Substitutions in a minibinder against a PA2169 family four-helix-bundle protein

The target was a PA2169 family four-helix-bundle protein from Bacteroidota.

Target sequence: MDKEKSIDVLNTLIEINNDRIEGYETASEETEEKDLKTLFSQLMKTSQKCKTELVNEVQKLGGTPIEGTRTTGKFFRVWMDVKAALTGKDRKAILNSCEFGEDVAVATYVKVLKNDIEDITSEHQDLLKAQYALIKADHDKVKGLRDMSS

Starting binder sequence: SELEEFYRRLRNIVRFLRRNPDDELVDIIAYYILELIKEVGVDDEEIRDLRDQIGDDDDPEDSAEELRDVLEDFLERVEQ

All the structures and binding effects described here were predicted by computation, and none was measured.

The first design made the substitution F16V in the binder's first helix, where Phe16 had rested against the target's Arg77, Val78 and Phe100. With valine there, recognition of the target was predicted to deteriorate sharply, and no reliable bound arrangement emerged. Valine was probably too short to cover the surface that the ring had reached. The starting sequence remained the working design.

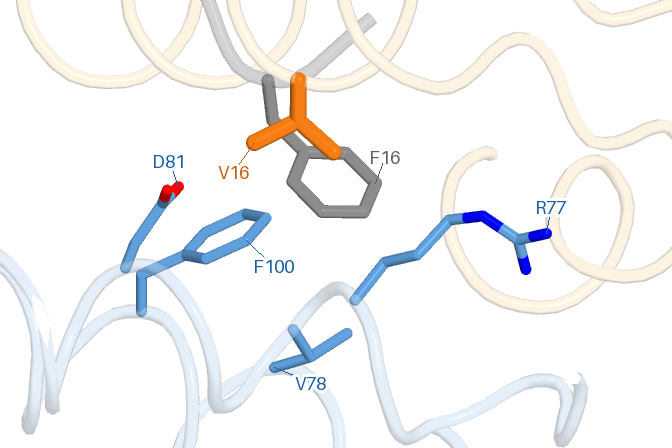
F16V with target residues Arg77, Val78, Asp81 and Phe100, showing the old side chain in gray, the new one in orange and the target's residues in blue. Each close-up shows one of several predicted models, with close polar atoms joined by dashes; some don't hold up in repeat predictions, and the text doesn't count them.

The second design paired F16K, which removed the same ring, with K38W in the second helix, where Lys38 had sat near the like charge of the target's Lys114. The predicted change in binding was a large decrease, and the binder could not be placed with confidence. A charge beside the target's Val78 and Phe100 was a plausible cause, although the tryptophan may also have contributed.

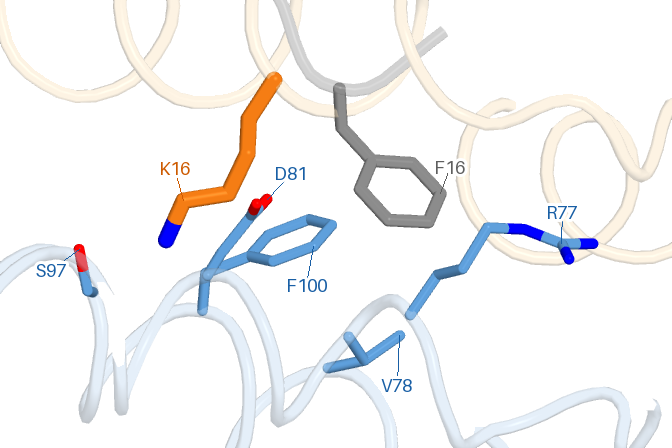
F16K, laid onto the earlier design's pose, with target residues Arg77, Val78 and Phe100.

Next came I28V and E35K, both in the second helix. Ile28 had packed against the target's Phe75, Ala107 and Thr108, and Glu35 had formed a salt bridge with its Lys114. The pair was modelled as a probable wash and was not kept. Val28 only grazed the target's Val104, Ala107, Thr108 and Lys111, while Lys35 brushed its Val106. The binder's Lys38 also ceased to crowd the target's Lys114, which may have offset the lighter contacts.

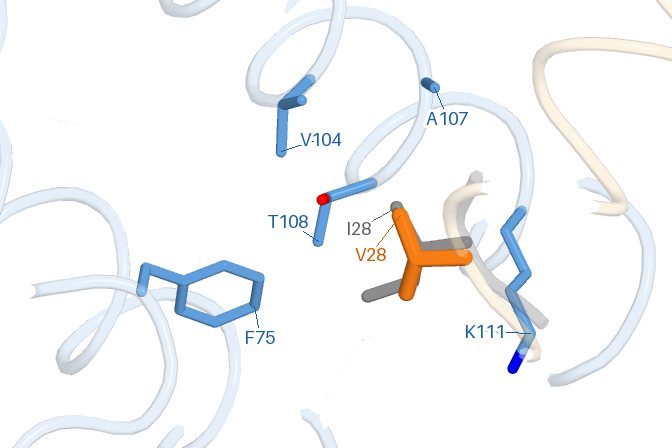
I28V with target residues Phe75, Val104, Ala107, Thr108 and Lys111.

Y32R replaced a second-helix tyrosine that had lain against the target's Phe100 and Asp103, hydrogen bonding to the latter. Recognition was expected to continue much as before, so the tyrosine stayed. Arg32 formed a salt bridge with the target's Asp103, touched Ala107 and hydrogen bonded to His139. Elsewhere, the binder's Ile13 met the target's Phe100 and its Arg9 reached His139, while its Asp22 lost a salt bridge to the target's Arg77. Gains and losses apparently balanced.

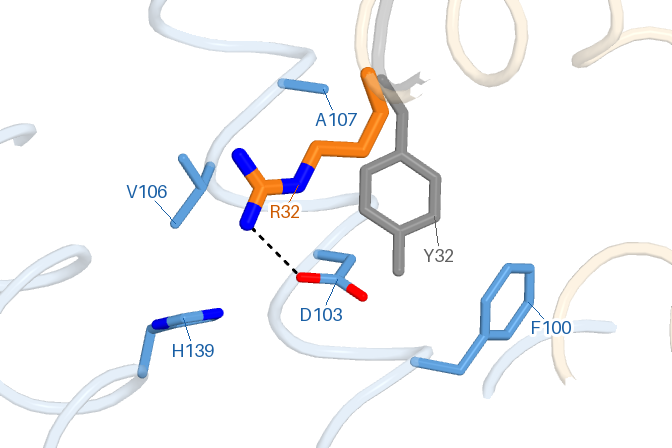
Y32R with target residues Phe100, Asp103, Ala107 and His139.

I28K put a lysine where the binder's isoleucine had met the target's Phe75, Ala107 and Thr108. The prediction was a probable impairment, and a severe one, with no dependable complex. Since valine had been tolerated here alongside E35K, the likely problem was bringing a charge into a largely nonpolar patch. Ile28 was retained.

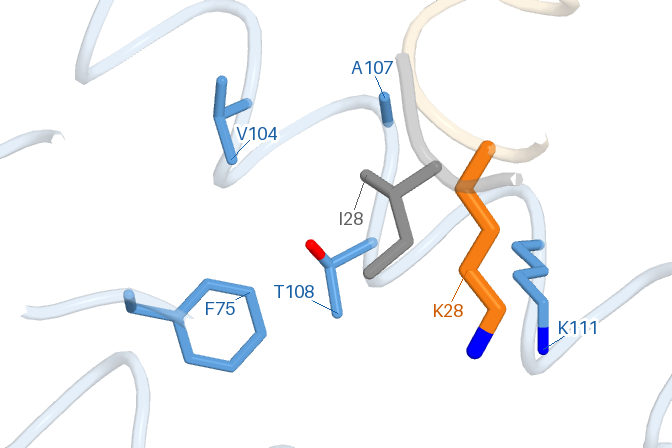
I28K, laid onto the earlier design's pose, with target residues Phe75, Ala107 and Thr108.

F16L exchanged the ring that had covered the target's Arg77, Val78 and Phe100 for a leucine. Computed binding showed a large decrease, and the binder found no convincing position. With valine and leucine each falling short, hydrophobic character alone seemed insufficient. A broad, flat ring may be what fits between the target's arginine and phenylalanine.

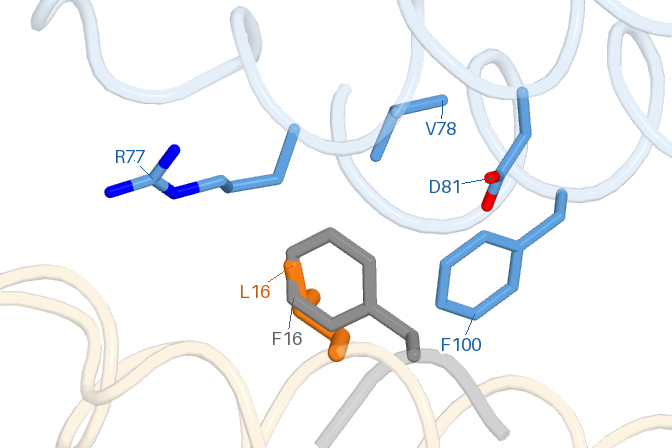
F16L with target residues Arg77, Val78, Asp81 and Phe100.

R19G removed a side chain at the end of the first helix that had formed a salt bridge with the target's Asp81. Recognition was predicted to remain essentially unaltered, and the substitution was left behind. Gly19 hydrogen bonded to the target's Arg77 through its backbone, while the binder's Arg9 and Asp22 lost their pairings with the target's Glu99 and Arg77, respectively. Such salt bridges may have been worth little, as often happens when water competes for the charges.

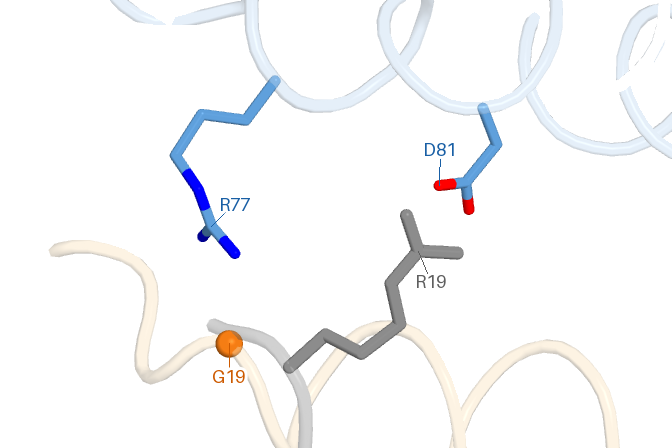
R19G with target residues Arg77 and Asp81.

Y31E changed a second-helix tyrosine that had leaned on the target's Lys111 and Asn115 and hydrogen bonded to that asparagine. A major impairment was the probable result in the model, which offered no trustworthy binding mode. Although glutamate could in principle pair with a target lysine, it presumably could not replace the packing of the ring. The working design was still the starting sequence.

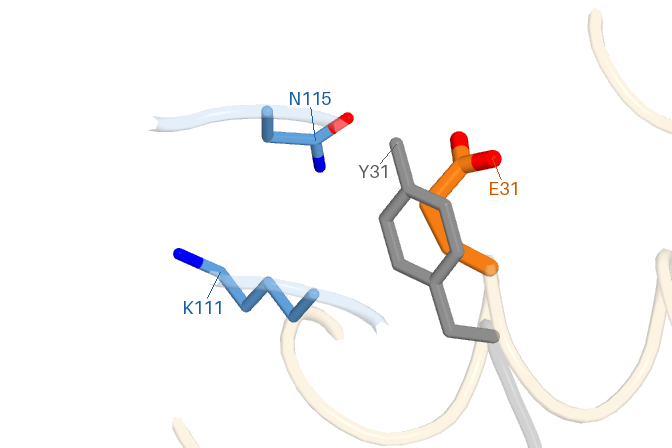
Y31E with target residues Lys111 and Asn115.

Y31F took only the hydroxyl from that tyrosine, the hydrogen-bonding partner of the target's Asn115. The predicted change in binding was an increase, and this became the working design. Phe31 settled against the target's Ala107, Val110 and Lys111, suggesting that a nonpolar ring on this surface was worth more than the hydrogen bond. Other contacts shifted too: the binder's Ile28 traded the target's Phe75 for Lys111, its Asp27 lost a salt bridge to that lysine, and its Glu5 gained one with the target's Lys143.

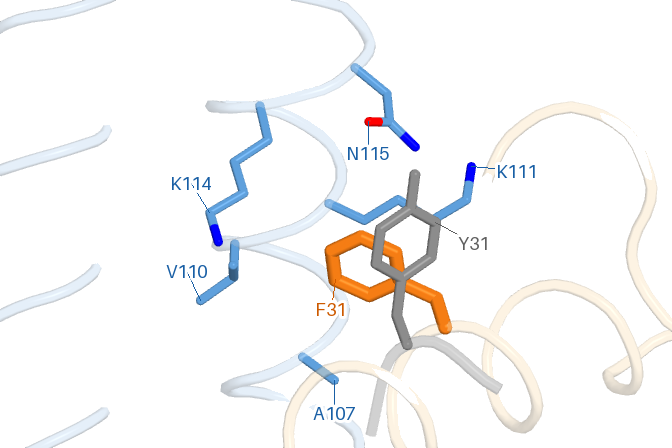
Y31F with target residues Ala107, Val110, Lys111 and Asn115.

R9K altered a first-helix arginine that, in the working design, formed a salt bridge with the target's Asp103. With lysine in its place, recognition was predicted to improve, and the substitution was carried forward with Y31F. Lys9 paired with both Glu99 and Asp103 on the target. The charge was unchanged, so the gain probably came from placing it better between the acidic side chains.

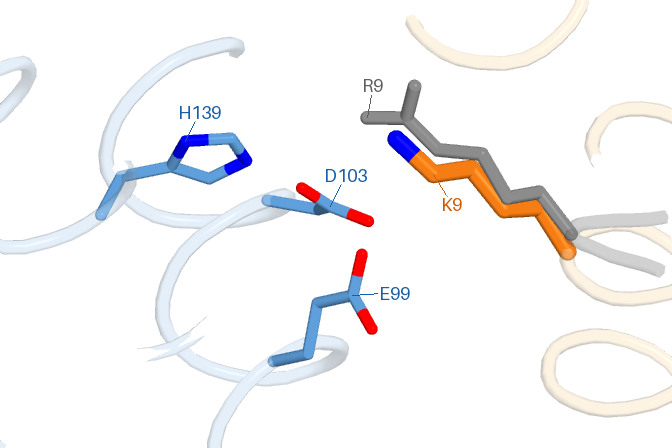
R9K with target residues Glu99, Asp103 and His139.

D57E lengthened an acidic loop residue that by now had no lasting contact with the target. It was computed to be a probable wash and was not adopted. Glu57 made no persistent contact either, so the extra reach apparently offered nothing.

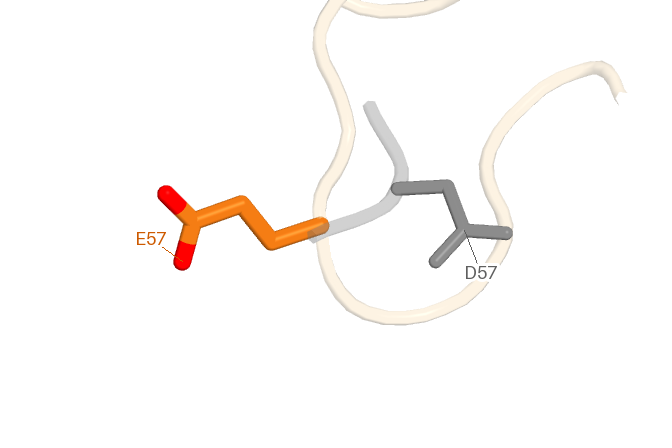
D57E, with no target residue near enough to be drawn.

R8E reversed a charge in the first helix. Arg8 had hydrogen bonded to the target's Asn96, formed a salt bridge with Glu99 and lain against Arg146 despite their like charges. Predicted binding decreased, so the arginine stayed. Glu8 held on to nothing on the target, and the binder's Ile28 lost touch with the target's Lys111. Giving up the arginine's polar contacts was the likely cost in this design.

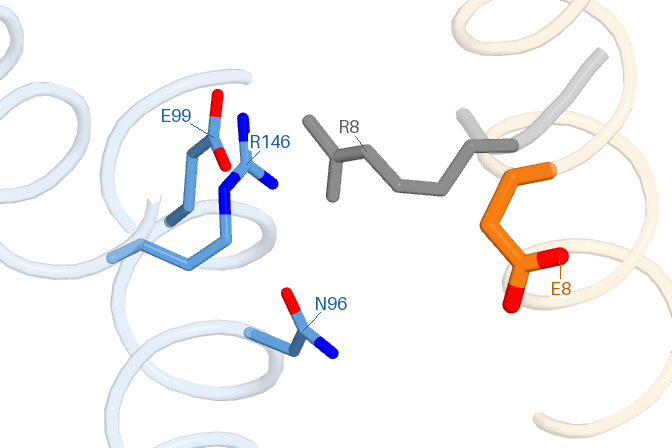
R8E with target residues Asn96, Glu99 and Arg146.

The next design combined two loop substitutions, E24D and D57E. Glu24 had only skimmed the target's Lys74, and Asp57 had no stable partner there. Recognition was expected to carry on about the same, and neither was kept. Asp24 sat more closely against the target's Lys74 while Glu57 remained free, suggesting that these modest loop changes had little bearing on the interface.

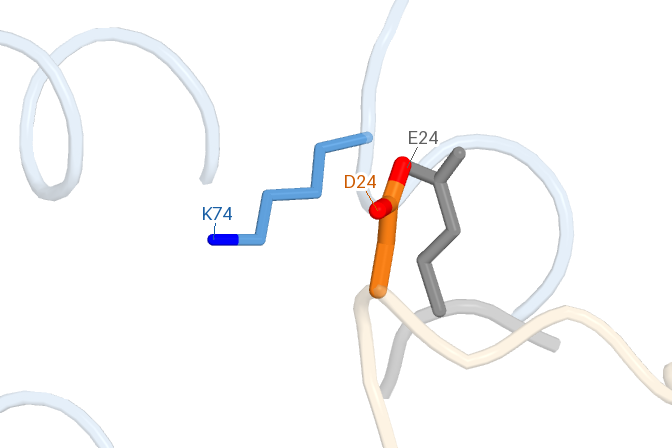
E24D with target residue Lys74.

N12Y and E35M changed the first and second helices together. Asn12 had scarcely reached the target's Asn96, while Glu35 had paired with its Lys114. Computed binding increased, and both joined the working design. Tyr12 hydrogen bonded to the target's Asp81 and packed against Asn96, Ser97 and Phe100. Met35 gave up the salt bridge and lay on the target's Ala107 and Val110, the patch also used by the binder's Phe31. Each plausibly added useful packing, but this design could not divide the credit between them.

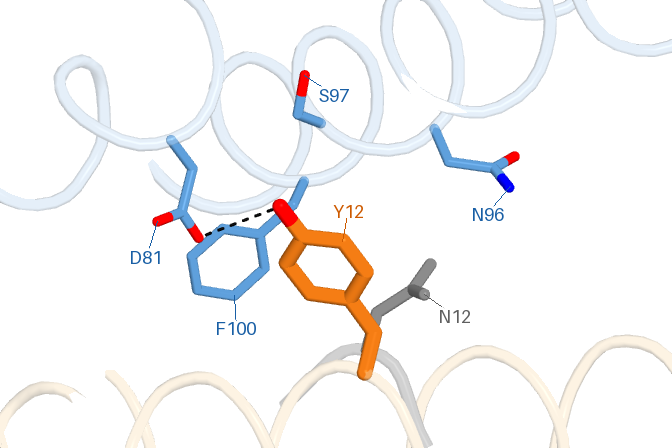
N12Y with target residues Asp81, Asn96, Ser97 and Phe100.

K9M and F31R followed. Lys9 had bridged the target's Glu99 and Asp103, and Phe31 had been nestled against its Ala107, Val110, Lys111 and Lys114. The prediction pointed to a probable heavy impairment, with no credible docked structure, and the pair was dropped. Methionine removed a positive charge from an acidic patch, while arginine brought one to a nonpolar patch flanked by lysines. Either or both could have been responsible.

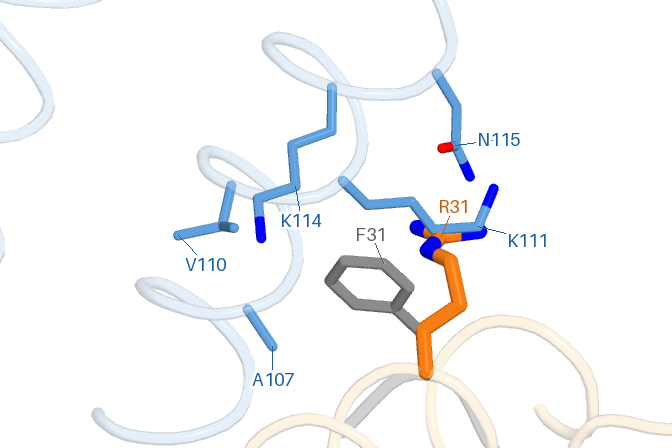
F31R, laid onto the earlier design's pose, with target residues Ala107, Val110, Lys111 and Lys114.

R8E was then made in the working design that carried Tyr12 and Met35, where Arg8 still touched the target's Asn96, Glu99 and Arg146. Recognition was predicted to stay about level, and the substitution was not taken up. Glu8 again found no steady partner, but the binder's Glu5 regained a salt bridge with the target's Lys143 that had disappeared with N12Y and E35M. That bridge, or the added packing at positions 12 and 35, may have cushioned a loss that mattered earlier.

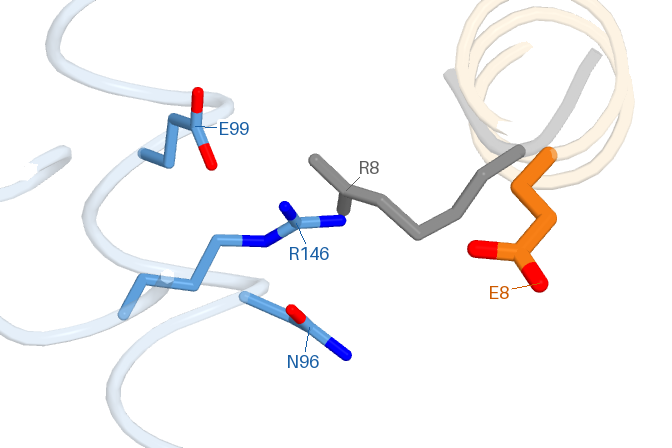
R8E with target residues Asn96, Glu99 and Arg146.

K38Y replaced a second-helix lysine that no longer made regular contact with the target. The modelled change in binding was essentially none, and the lysine stayed. Tyr38 did not engage the target either, probably because this position lay beyond the main contact surface.

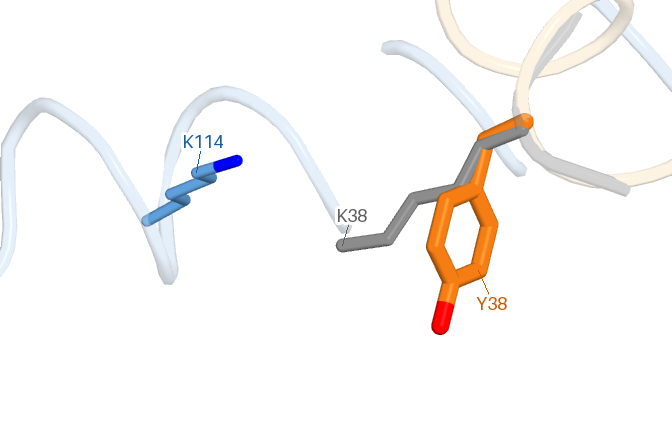
K38Y with target residue Lys114.

M35I put a branched side chain where methionine had rested on the target's Ala107 and Val110. It was predicted to bring a probable impairment of considerable size and was set aside. Ile35 touched the same residues, so its own contacts did not explain the large drop. However, the binder's Ile28 lost its packing against the target's Ala107, Thr108 and Lys111. Branching near the backbone may have kept the second helix from seating as it did with flexible methionine.

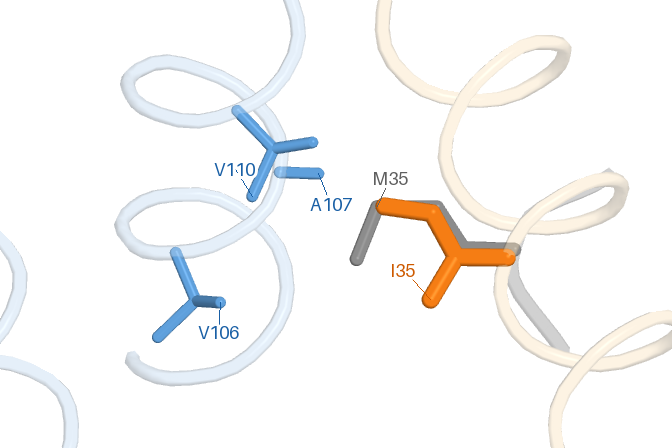
M35I with target residues Val106, Ala107 and Val110.

Y12K replaced the tyrosine that had hydrogen bonded to the target's Asp81 and covered Asn96, Ser97 and Phe100. Recognition was expected to continue largely unaltered, and Tyr12 was retained. Lys12 formed a salt bridge with the target's Asp81, hydrogen bonded to Ser97 and lay along Phe100. A long carbon chain with a polar tip could apparently do much the same job as tyrosine.

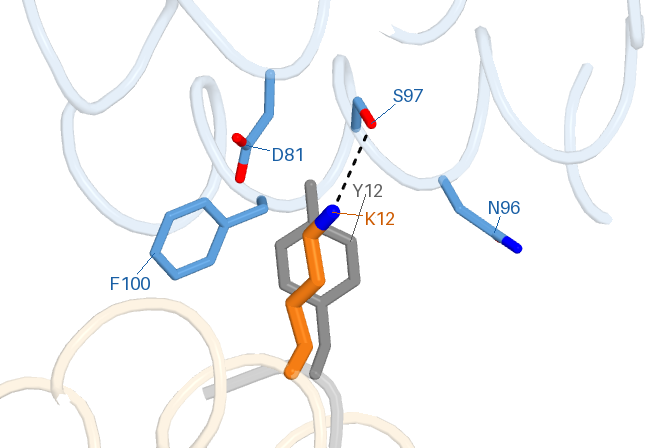
Y12K with target residues Asp81, Asn96, Ser97 and Phe100.

The best design overall carried R9K, N12Y, Y31F and E35M. It was predicted to bind far better than the starting sequence, and its interface was modelled with confidence.

Final binder sequence: SELEEFYRKLRYIVRFLRRNPDDELVDIIAFYILMLIKEVGVDDEEIRDLRDQIGDDDDPEDSAEELRDVLEDFLERVEQ

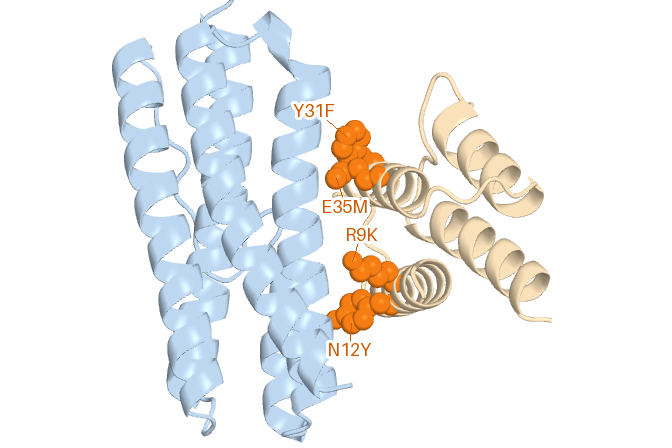
The whole final complex, with the target in pale blue, the binder in pale orange and the side chains that differ from the start as orange spheres.

Taken together, the predictions favored a binder with well-fitted nonpolar side chains on both of its contacting helices. On the first, that meant Phe16 against the target's Arg77, Val78 and Phe100. On the second, it meant an aliphatic residue at position 28, phenylalanine at 31 and methionine rather than isoleucine at 35, together covering the target's Ala107, Thr108, Val110 and Lys111.

Around that core, the predictions favored a positive charge facing the target's Glu99 and Asp103, with lysine preferred to arginine at binder position 9. The binder's Arg8 mattered in one background but little in another. Positions 12 and 32 suited long side chains that could both pack and reach a target aspartate: tyrosine or lysine at 12 for Asp81, and tyrosine or arginine at 32 for Asp103. R19G, E24D, K38Y and D57E made little predicted difference. The changes to avoid, by these predictions, were removing the ring at binder position 16, putting a charge at 28 or 31, and placing isoleucine at 35.